Q: The target is a carrier domain-containing protein from Paenibacillus.

Target sequence: MNRDAIEHEIAGIIQNMLKLPFVDADTDLIGETGVLDSLTVMRLLAEIERRYDFTLDEDDLTLDSISSIKRLAEWVIHSKQAGQ

Starting minibinder sequence: SEEEERQAEASALIERTLRVARTWLEQGETGKGAAGEPLSREERIEIAEFLIELHRTGRDLLAELSPDHPRKPDDRRRLEAAGEAIAALARALA

Backbone model:
């Protein structure tokens, strides 16, 4: 899987879900400056599973894994490889 | 139907909420991340803060389930237990 392509697709999902004009790989997702609340995070994970047709392994999920689009993309790649 | 789809989405989101809560409670309680790395006090507080919001989300989703949804009693019990554990974690870190 191409990390840059995954980052762009995740950014697009978030832009559509939140109706934001711009989201990039360094956009904070959670925390004080984050754009996502917990419901949106759960919906985002579900949409990623649907688009890439696999199940994310939440057993290795950390706050850092979903702190930015870059970190989330890395976690998605790792999770998909581990599930194979 | 559209109602069945809403119920299925809500139920799936509750299950994900409970899985994430379990994982992050373990990290907050042990002070160790998914790879076993030590977590700072600030990181543990951030986990607890997110868990409080996540629990509220789970309760709201639970309220969306019809009263006779087959998973509602078990999901309610699991969310109540998670809420108690989250409150205990937050108190320990205060």
């Amino acid at each position: 899987m191409n990390r840059d392509a995954i980052e762009h697709e995740i950014a697009g999902i978030i832009q559509n879900m939140l109706k934001l004009p711009f989201v990039d790989a360094d956009t904070d997702l959670i925390g004080e400056t984050g754009v996502l609340d917990s419901l949106t995070v759960m919906r985002l994970l579900a949409e990623i599973e649907r688009r890439y047709d696999f199940t994310l392994d939440e057993d290795d999920l950390t706050l850092d894994s979903i702190s930015s689009i870059k970190r989330l993309a890395e976690w998605v790649i790792h999770s998909k490889q581990a599930g194979q | 139907s559209e109602e069945e789809e809403r119920q299925a989405e809500a139920s799936a989101l509750i299950e994900r909420t409970l899985r994430v809560a379990r994982t992050w409670l373990e990290q907050g309680e042990t002070g160790k991340g998914a790879a076993g790395e030590p977590l700072s006090r600030e990181e543990r507080i951030e986990i607890a803060e997110f868990l409080i919001e996540l629990h509220r989300t789970g309760r709201d989703l639970l309220a969306e389930l019809s009263p006779d949804h087959p998973r509602k009693p078990d999901d309610r019990r699991r969310l109540e237990a998670a809420g108690e554990a989250i409150a205990a974690l937050a108190r320990a870190l205060a």

A: All structures and binding outcomes here are computed predictions, with no laboratory measurements behind them.

Q: What happens with Asp60 to Asn, in the binder's second helix?

A: Predicted affinity is about the same. Neither side chain keeps steady contact with the target, so this charge seems to matter little. Binder Phe50 gains contact with target Ile30, without evident benefit. The starting design remains the parent sequence.

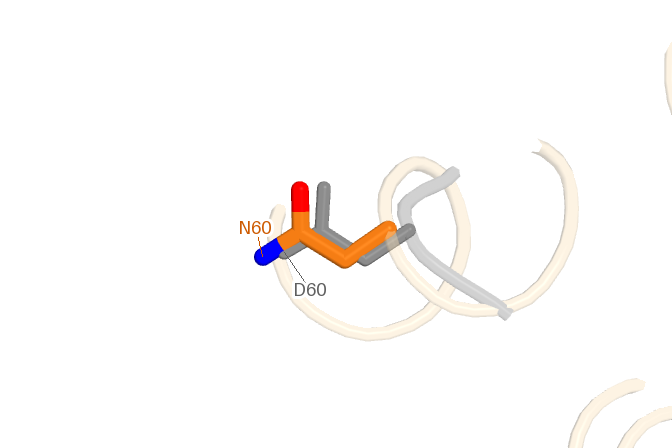
Binder Asp60 to Asn is shown with the old side chain gray and the new one orange; target residues, blue in close-ups, are too distant to appear here. Only one of the repeated predictions is pictured each time, with dashes for its possible hydrogen bonds; only those that persist from model to model count as bonds in the text.

Q: What about Leu13 to Trp, in the first helix?

A: That swap is expected to hurt badly, and it is dropped. Binder Leu13 rests against target Met42 and Arg43. Tryptophan keeps those partners and reaches Ala46, but binder Arg16 loses target Leu45, binder Thr57 loses its hydrogen bond to target Ser38, and binder Leu61 leaves target Leu39. The bulky ring probably disturbs how both helices sit.

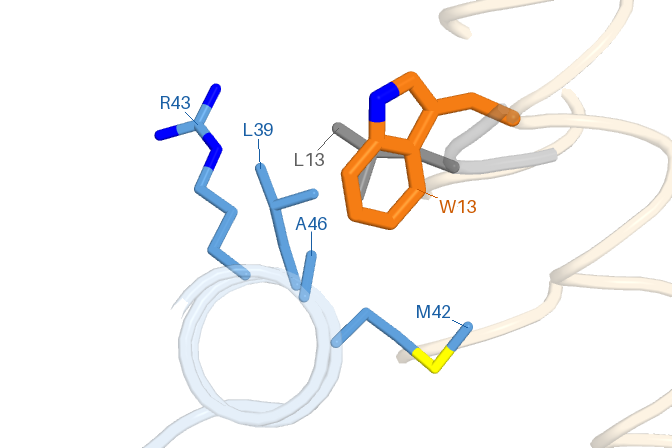
Binder Leu13 to Trp is shown with target Leu39, Met42, Arg43 and Ala46.

Q: Suppose a mutant combines Glu9 to Trp and Leu13 to Asn in the first helix with Glu43 to Pro and Glu53 to Met in the second.

A: Predicted affinity is much lower, so the parent sequence stays. No reliable bound arrangement emerges. In the parent, binder Glu9 forms a salt bridge with target Arg43, Leu13 covers target Met42, and Glu53 hydrogen-bonds with target Ser38. Losing charge pairing and hydrophobic cover could matter, as could proline in a helix, but no swap can be singled out.

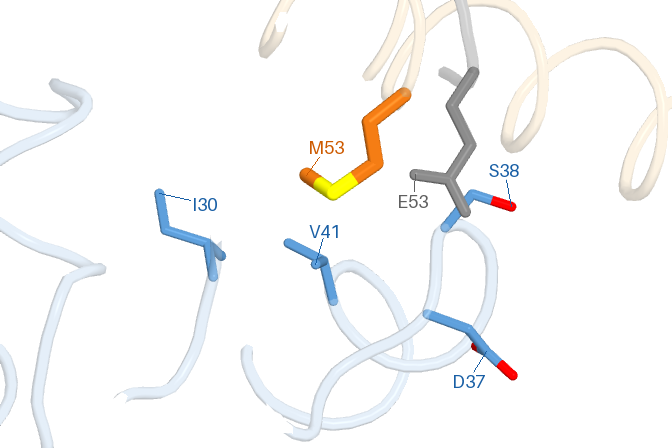
Binder Glu53 to Met appears beside target Ile30, Asp37, Ser38 and Val41.

Q: How does Arg22 to Asn fare, in the first helix?

A: It leaves predicted affinity essentially unchanged and is not kept. The binder's arginine forms a salt bridge with target Asp59, while the shorter, neutral asparagine finds no lasting partner. That bridge appears dispensable.

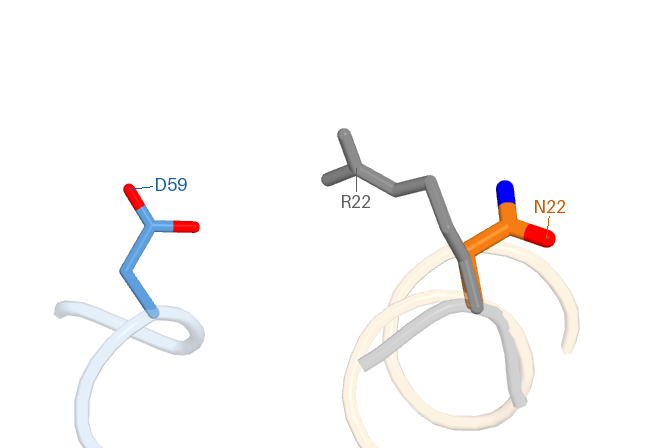
Binder Arg22 to Asn is drawn with target Asp59.

Q: And Ala10 to Ile, Ala12 to Ser and Thr17 to Val in the first helix, with Phe50 to Tyr in the second?

A: Together they are expected to help, and this mutant becomes the parent sequence. Binder positions 10 and 12 have no stable target contact before or after. Val17 settles against target Met42, which threonine only grazes. Tyr50 keeps phenylalanine's contact with target Ser38 and adds Ile30 and Leu63. Fuller coverage of these hydrophobic residues is a plausible reason, though the gain belongs to the swaps as a group.

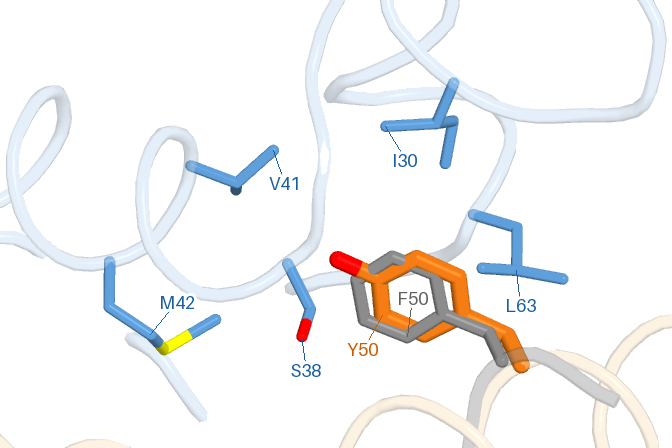
Binder Phe50 to Tyr is shown among target Ile30, Ser38, Val41, Met42 and Leu63.

Q: What does Arg59 to Met do in the second helix?

A: Predicted affinity is far lower, and arginine stays. Neither residue steadily touches the target, so direct contacts don't explain this. Elsewhere, binder Glu9 loses its bridge to target Arg43, Thr23 leaves target Asp59, and Trp24 loses its hydrogen bond to the backbone of target Leu61. An indirect effect on the binder's shape is possible.

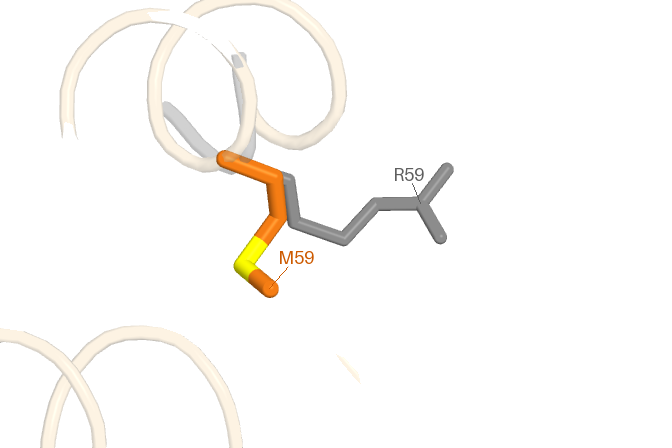
Binder Arg59 to Met is shown with no target residue near enough to draw.

Q: What if Glu9 to Phe, Arg16 to Gly and Gln27 to Met in the first helix join Glu53 to Asp in the second?

A: This set is expected to hurt greatly and is discarded. The mutant cannot be placed on the target with confidence. In the parent sequence, binder Arg16 lies along target Met42 and Leu45 while bridging to Glu49 and Glu58. Glycine can do neither job and tends to loosen helices. The other swaps may also contribute by disrupting the bridge to target Arg43 and the hydrogen bonds to the target backbone at Leu61 and Ser38.

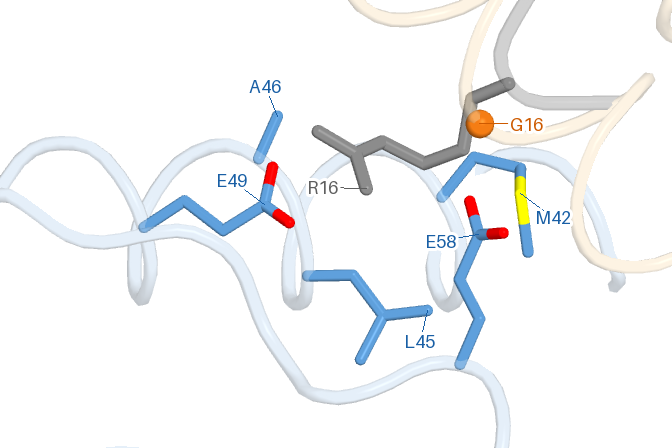
Binder Arg16 to Gly appears with target Met42, Leu45, Ala46, Glu49 and Glu58.

Q: How about Glu9 to Arg and Arg19 to Gly in the first helix, plus Thr57 to Ser and Leu61 to Ile in the second?

A: The mutant has much lower predicted affinity and is set aside. Its placement is uncertain, leaving only the old contacts as clues. Binder Arg9 would face a like charge in target Arg43, and Gly19 cannot bridge to target Glu58. The other swaps reshape the binder side chains that meet target Leu39. Any of these could contribute.

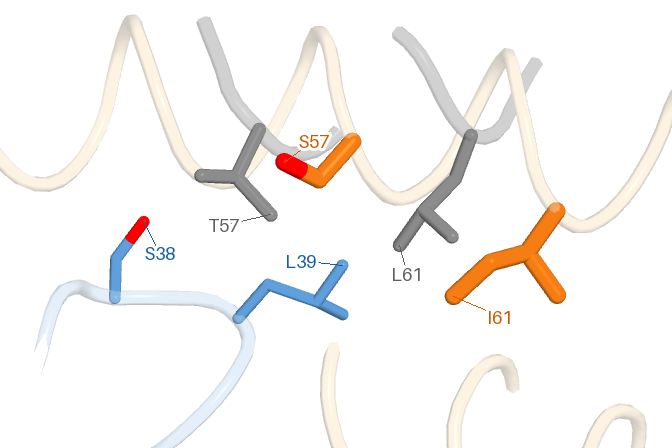
Binder Thr57 to Ser and Leu61 to Ile are drawn with target Ser38 and Leu39.

Q: What comes of Glu26 to Arg, in the first helix?

A: No real change in affinity is expected, so the parent sequence stands. The binder's glutamate has no regular target partner, and arginine merely brushes target Asp59. Opposite charges apparently add little when they meet so loosely.

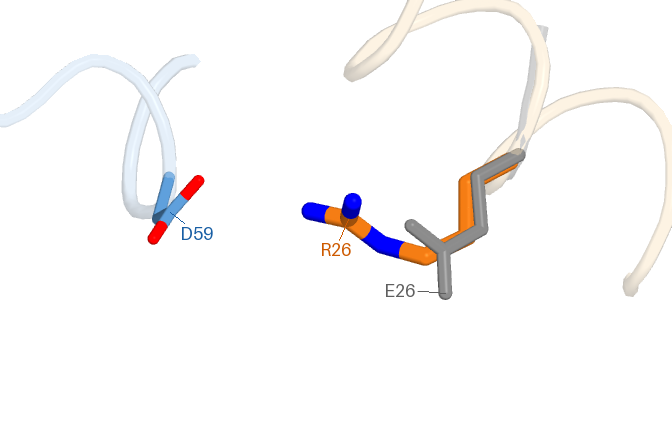
Binder Glu26 to Arg is shown near target Asp59.

Q: And Thr57 to Glu, in the second helix?

A: It is expected to hurt severely, and threonine is retained. Binder Thr57 hydrogen-bonds to target Ser38 and leans on Leu39. Glutamate keeps both interactions and adds a hydrogen bond to the Leu39 backbone, but brings its negative charge close to target Asp37. Binder Val17 and Ile47 also lose their packing, and Glu53 its hydrogen bond to the target backbone. Repulsion and a shifted fit likely outweigh the added bond.

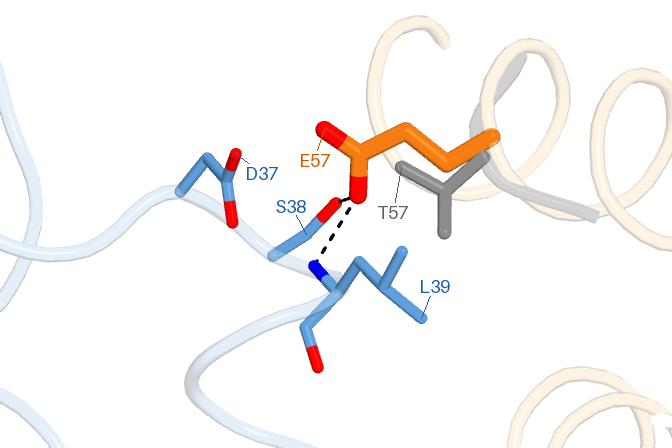
Binder Thr57 to Glu appears beside target Asp37, Ser38 and Leu39.

Q: What about Leu13 to Thr, Arg16 to Leu, Arg19 to Tyr and Val20 to His, all in the first helix?

A: Predicted affinity is far lower, and none is carried forward. There is no dependable model of this complex. The swaps remove the binder's salt bridges to target Glu49 and Glu58, and put more polar groups where Leu13 and Val20 cover target Met42. Both charge matching and hydrophobic fit probably suffer.

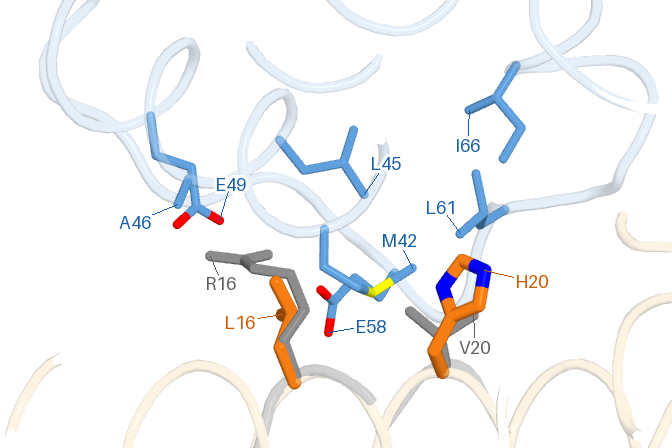
Binder Arg16 to Leu and Val20 to His are overlaid on the parent's pose, with target Met42, Leu45, Ala46, Glu49, Glu58, Leu61 and Ile66.

Q: How does the binder respond to Leu61 to Met, in its second helix?

A: Its predicted affinity is much lower, so leucine stays. Binder Leu61 sits against target Leu39, which methionine hardly touches. Branched leucine may fit there better than a flexible chain, though this small contact change doesn't fully explain so large an effect.

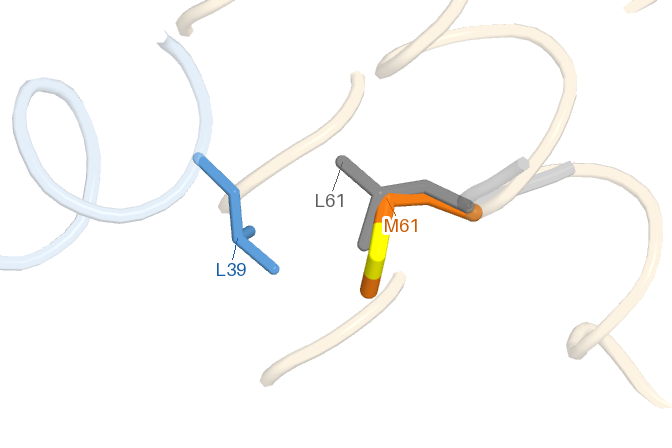
Binder Leu61 to Met is drawn with target Leu39.

Q: Take Arg19 to His and Thr23 to Met in the first helix, with Glu46 to Arg and Tyr50 to Glu in the second. What follows?

A: The combination is expected to hurt, and the parent sequence holds. Binder His19 loses the bridge to target Glu58, and Met23 loses the hydrogen bond to that residue's backbone. Position 46 only skims target Leu63 either way. Glu50 keeps target Leu63 and bonds to the backbone of Gly31, but gives up Ile30 and Ser38. Although binder Gln27 gains target Thr62, Arg16 loses its bridge to target Glu58 and Trp24 leaves target Leu61. The losses seem to dominate, with no single cause isolated.

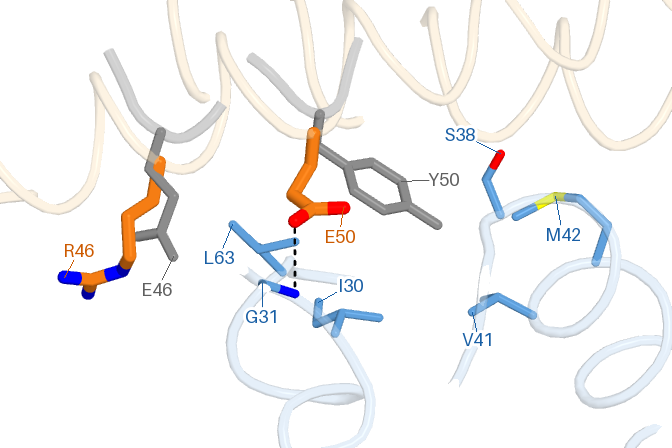
Binder Tyr50 to Glu and Glu46 to Arg appear with target Ile30, Gly31, Ser38, Val41, Met42 and Leu63.

Q: And Leu13 to Val in the first helix, with Ile47 to His, Glu53 to Gln and Leu61 to Arg in the second?

A: Affinity is predicted to be far lower, so this mutant is dropped. How it would dock is unclear. In the parent sequence, binder Leu13, Ile47 and Leu61 meet target Met42, Leu63 and Leu39 respectively, and smaller, polar or charged replacements plausibly suit those greasy partners poorly. Gln53 might also alter the hydrogen bond to target Ser38.

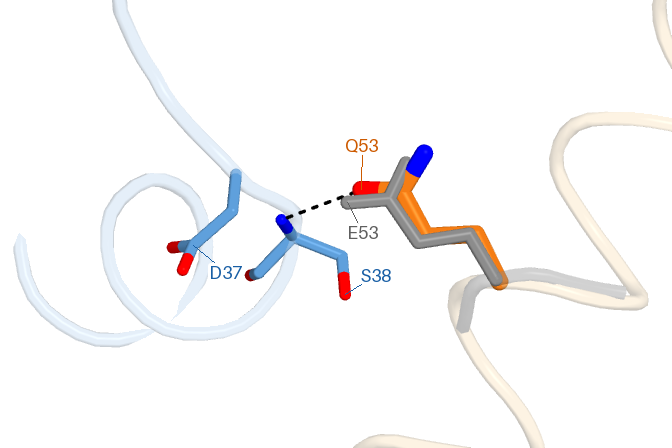
Binder Glu53 to Gln is shown beside target Asp37 and Ser38.

Q: What happens with Trp24 to Leu, in the first helix?

A: Predicted affinity is much higher, making this mutant the parent sequence. Binder Leu24 still nestles against target Leu61, Thr62 and Leu63, but gives up tryptophan's backbone hydrogen bond and its contact with target Ile66. Binder Tyr50 now reaches Ile66, while Thr23 trades target Glu58 and Asp59 for Leu61. The smaller side chain may let its neighbours settle onto this hydrophobic patch, more than repaying the lost hydrogen bonds.

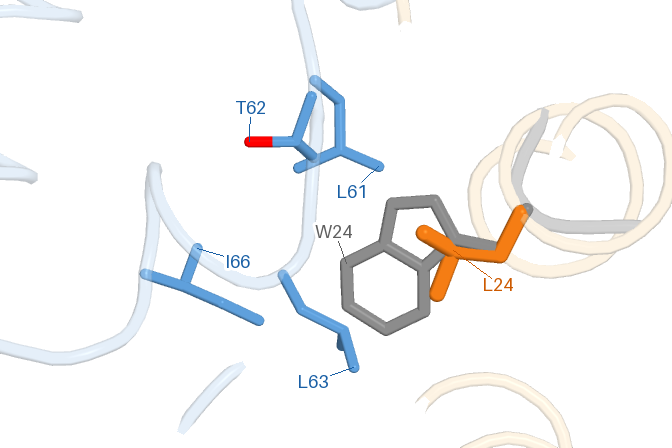
Binder Trp24 to Leu is drawn with target Leu61, Thr62, Leu63 and Ile66.

Q: What about Val17 to Thr, restoring the starting residue in the first helix?

A: Predicted affinity barely moves, and valine stays. The binder's contact with target Met42 thins to a light touch at no clear cost. This suggests that Val17 is not the main source of the earlier group's gain, although the surrounding sequence now differs.

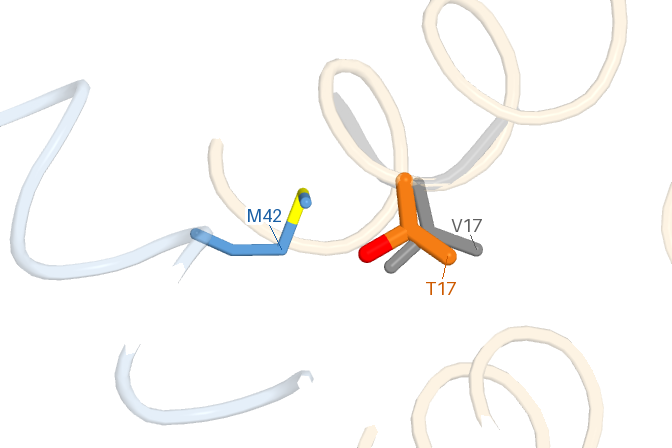
Binder Val17 to Thr appears with target Met42.

Q: How do Leu13 to Val, Val20 to Phe and Thr23 to Met in the first helix fare with Thr57 to Gln in the second?

A: They are expected to hurt a great deal and are not adopted. Binder Phe20 adds target Leu45, Glu58 and Trp75, Met23 adds target Asp59, and Gln57 hydrogen-bonds to target Asp37 and the nearby backbone. However, binder Val13 scarcely reaches target Met42 and Arg43, Arg16 leaves target Ala46, and Glu53 loses target Ser38. The larger side chains may make their new contacts at the expense of the overall fit.

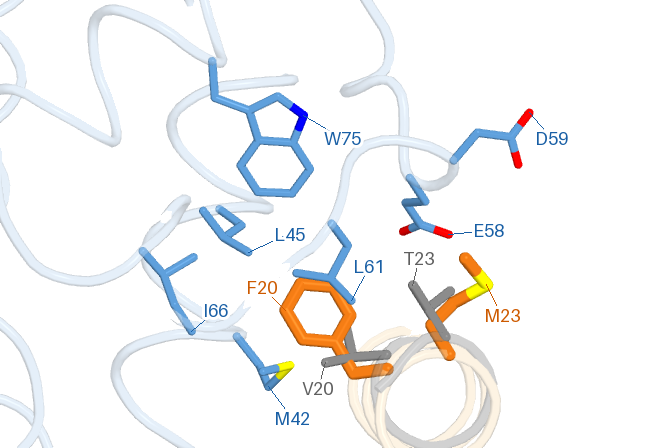
Binder Val20 to Phe and Thr23 to Met are shown with target Met42, Leu45, Glu58, Asp59, Leu61, Ile66 and Trp75.

Q: Which design comes out best overall?

A: The one carrying Ala10 to Ile, Ala12 to Ser, Thr17 to Val, Trp24 to Leu and Phe50 to Tyr. Its predicted affinity is much higher than the starting design's, and its interface is modelled with confidence.

Final sequence: SEEEERQAEISSLIERVLRVARTLLEQGETGKGAAGEPLSREERIEIAEYLIELHRTGRDLLAELSPDHPRKPDDRRRLEAAGEAIAALARALA

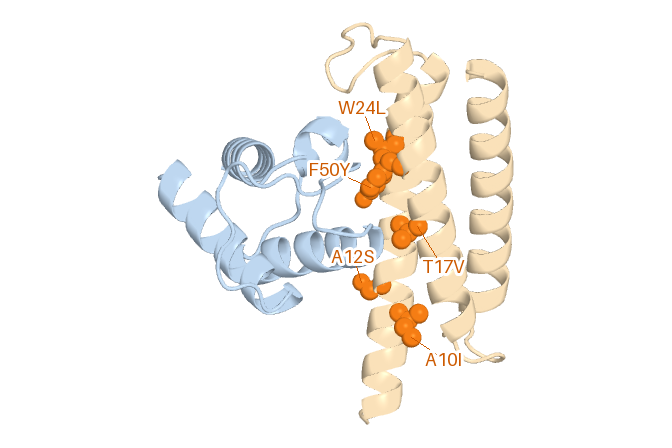
The whole final complex shows the target in pale blue and the binder in pale orange, with side chains that differ from the start as orange spheres.

Q: So what does this target want from a binder?

A: The predictions favor closely fitted hydrophobic side chains. Binder Leu13, Val20 and Leu54 gather around target Met42, and binder Leu61 meets target Leu39. Binder Leu24, Ile47 and Tyr50 cover the patch around target Leu63, with leucine clearly preferred to tryptophan at position 24.

Around this core, they favor matching charges: binder Glu9 opposite target Arg43, and binder Arg16 and Arg19 facing the acidic area of target Glu49 and Glu58. Binder Glu53 and the small, neutral Thr57 supply hydrogen bonds at target Ser38. The case for these charged residues rests on combined swaps, so their individual worth is uncertain. Binder positions 17, 22, 26 and 60 tolerate the alternatives tried.

The predictions argue against tryptophan at binder position 13, methionine at 59 or 61, and a negative charge at 57 beside target Asp37. They also discourage adding contacts in one place when that pulls the rest of the interface away from the target.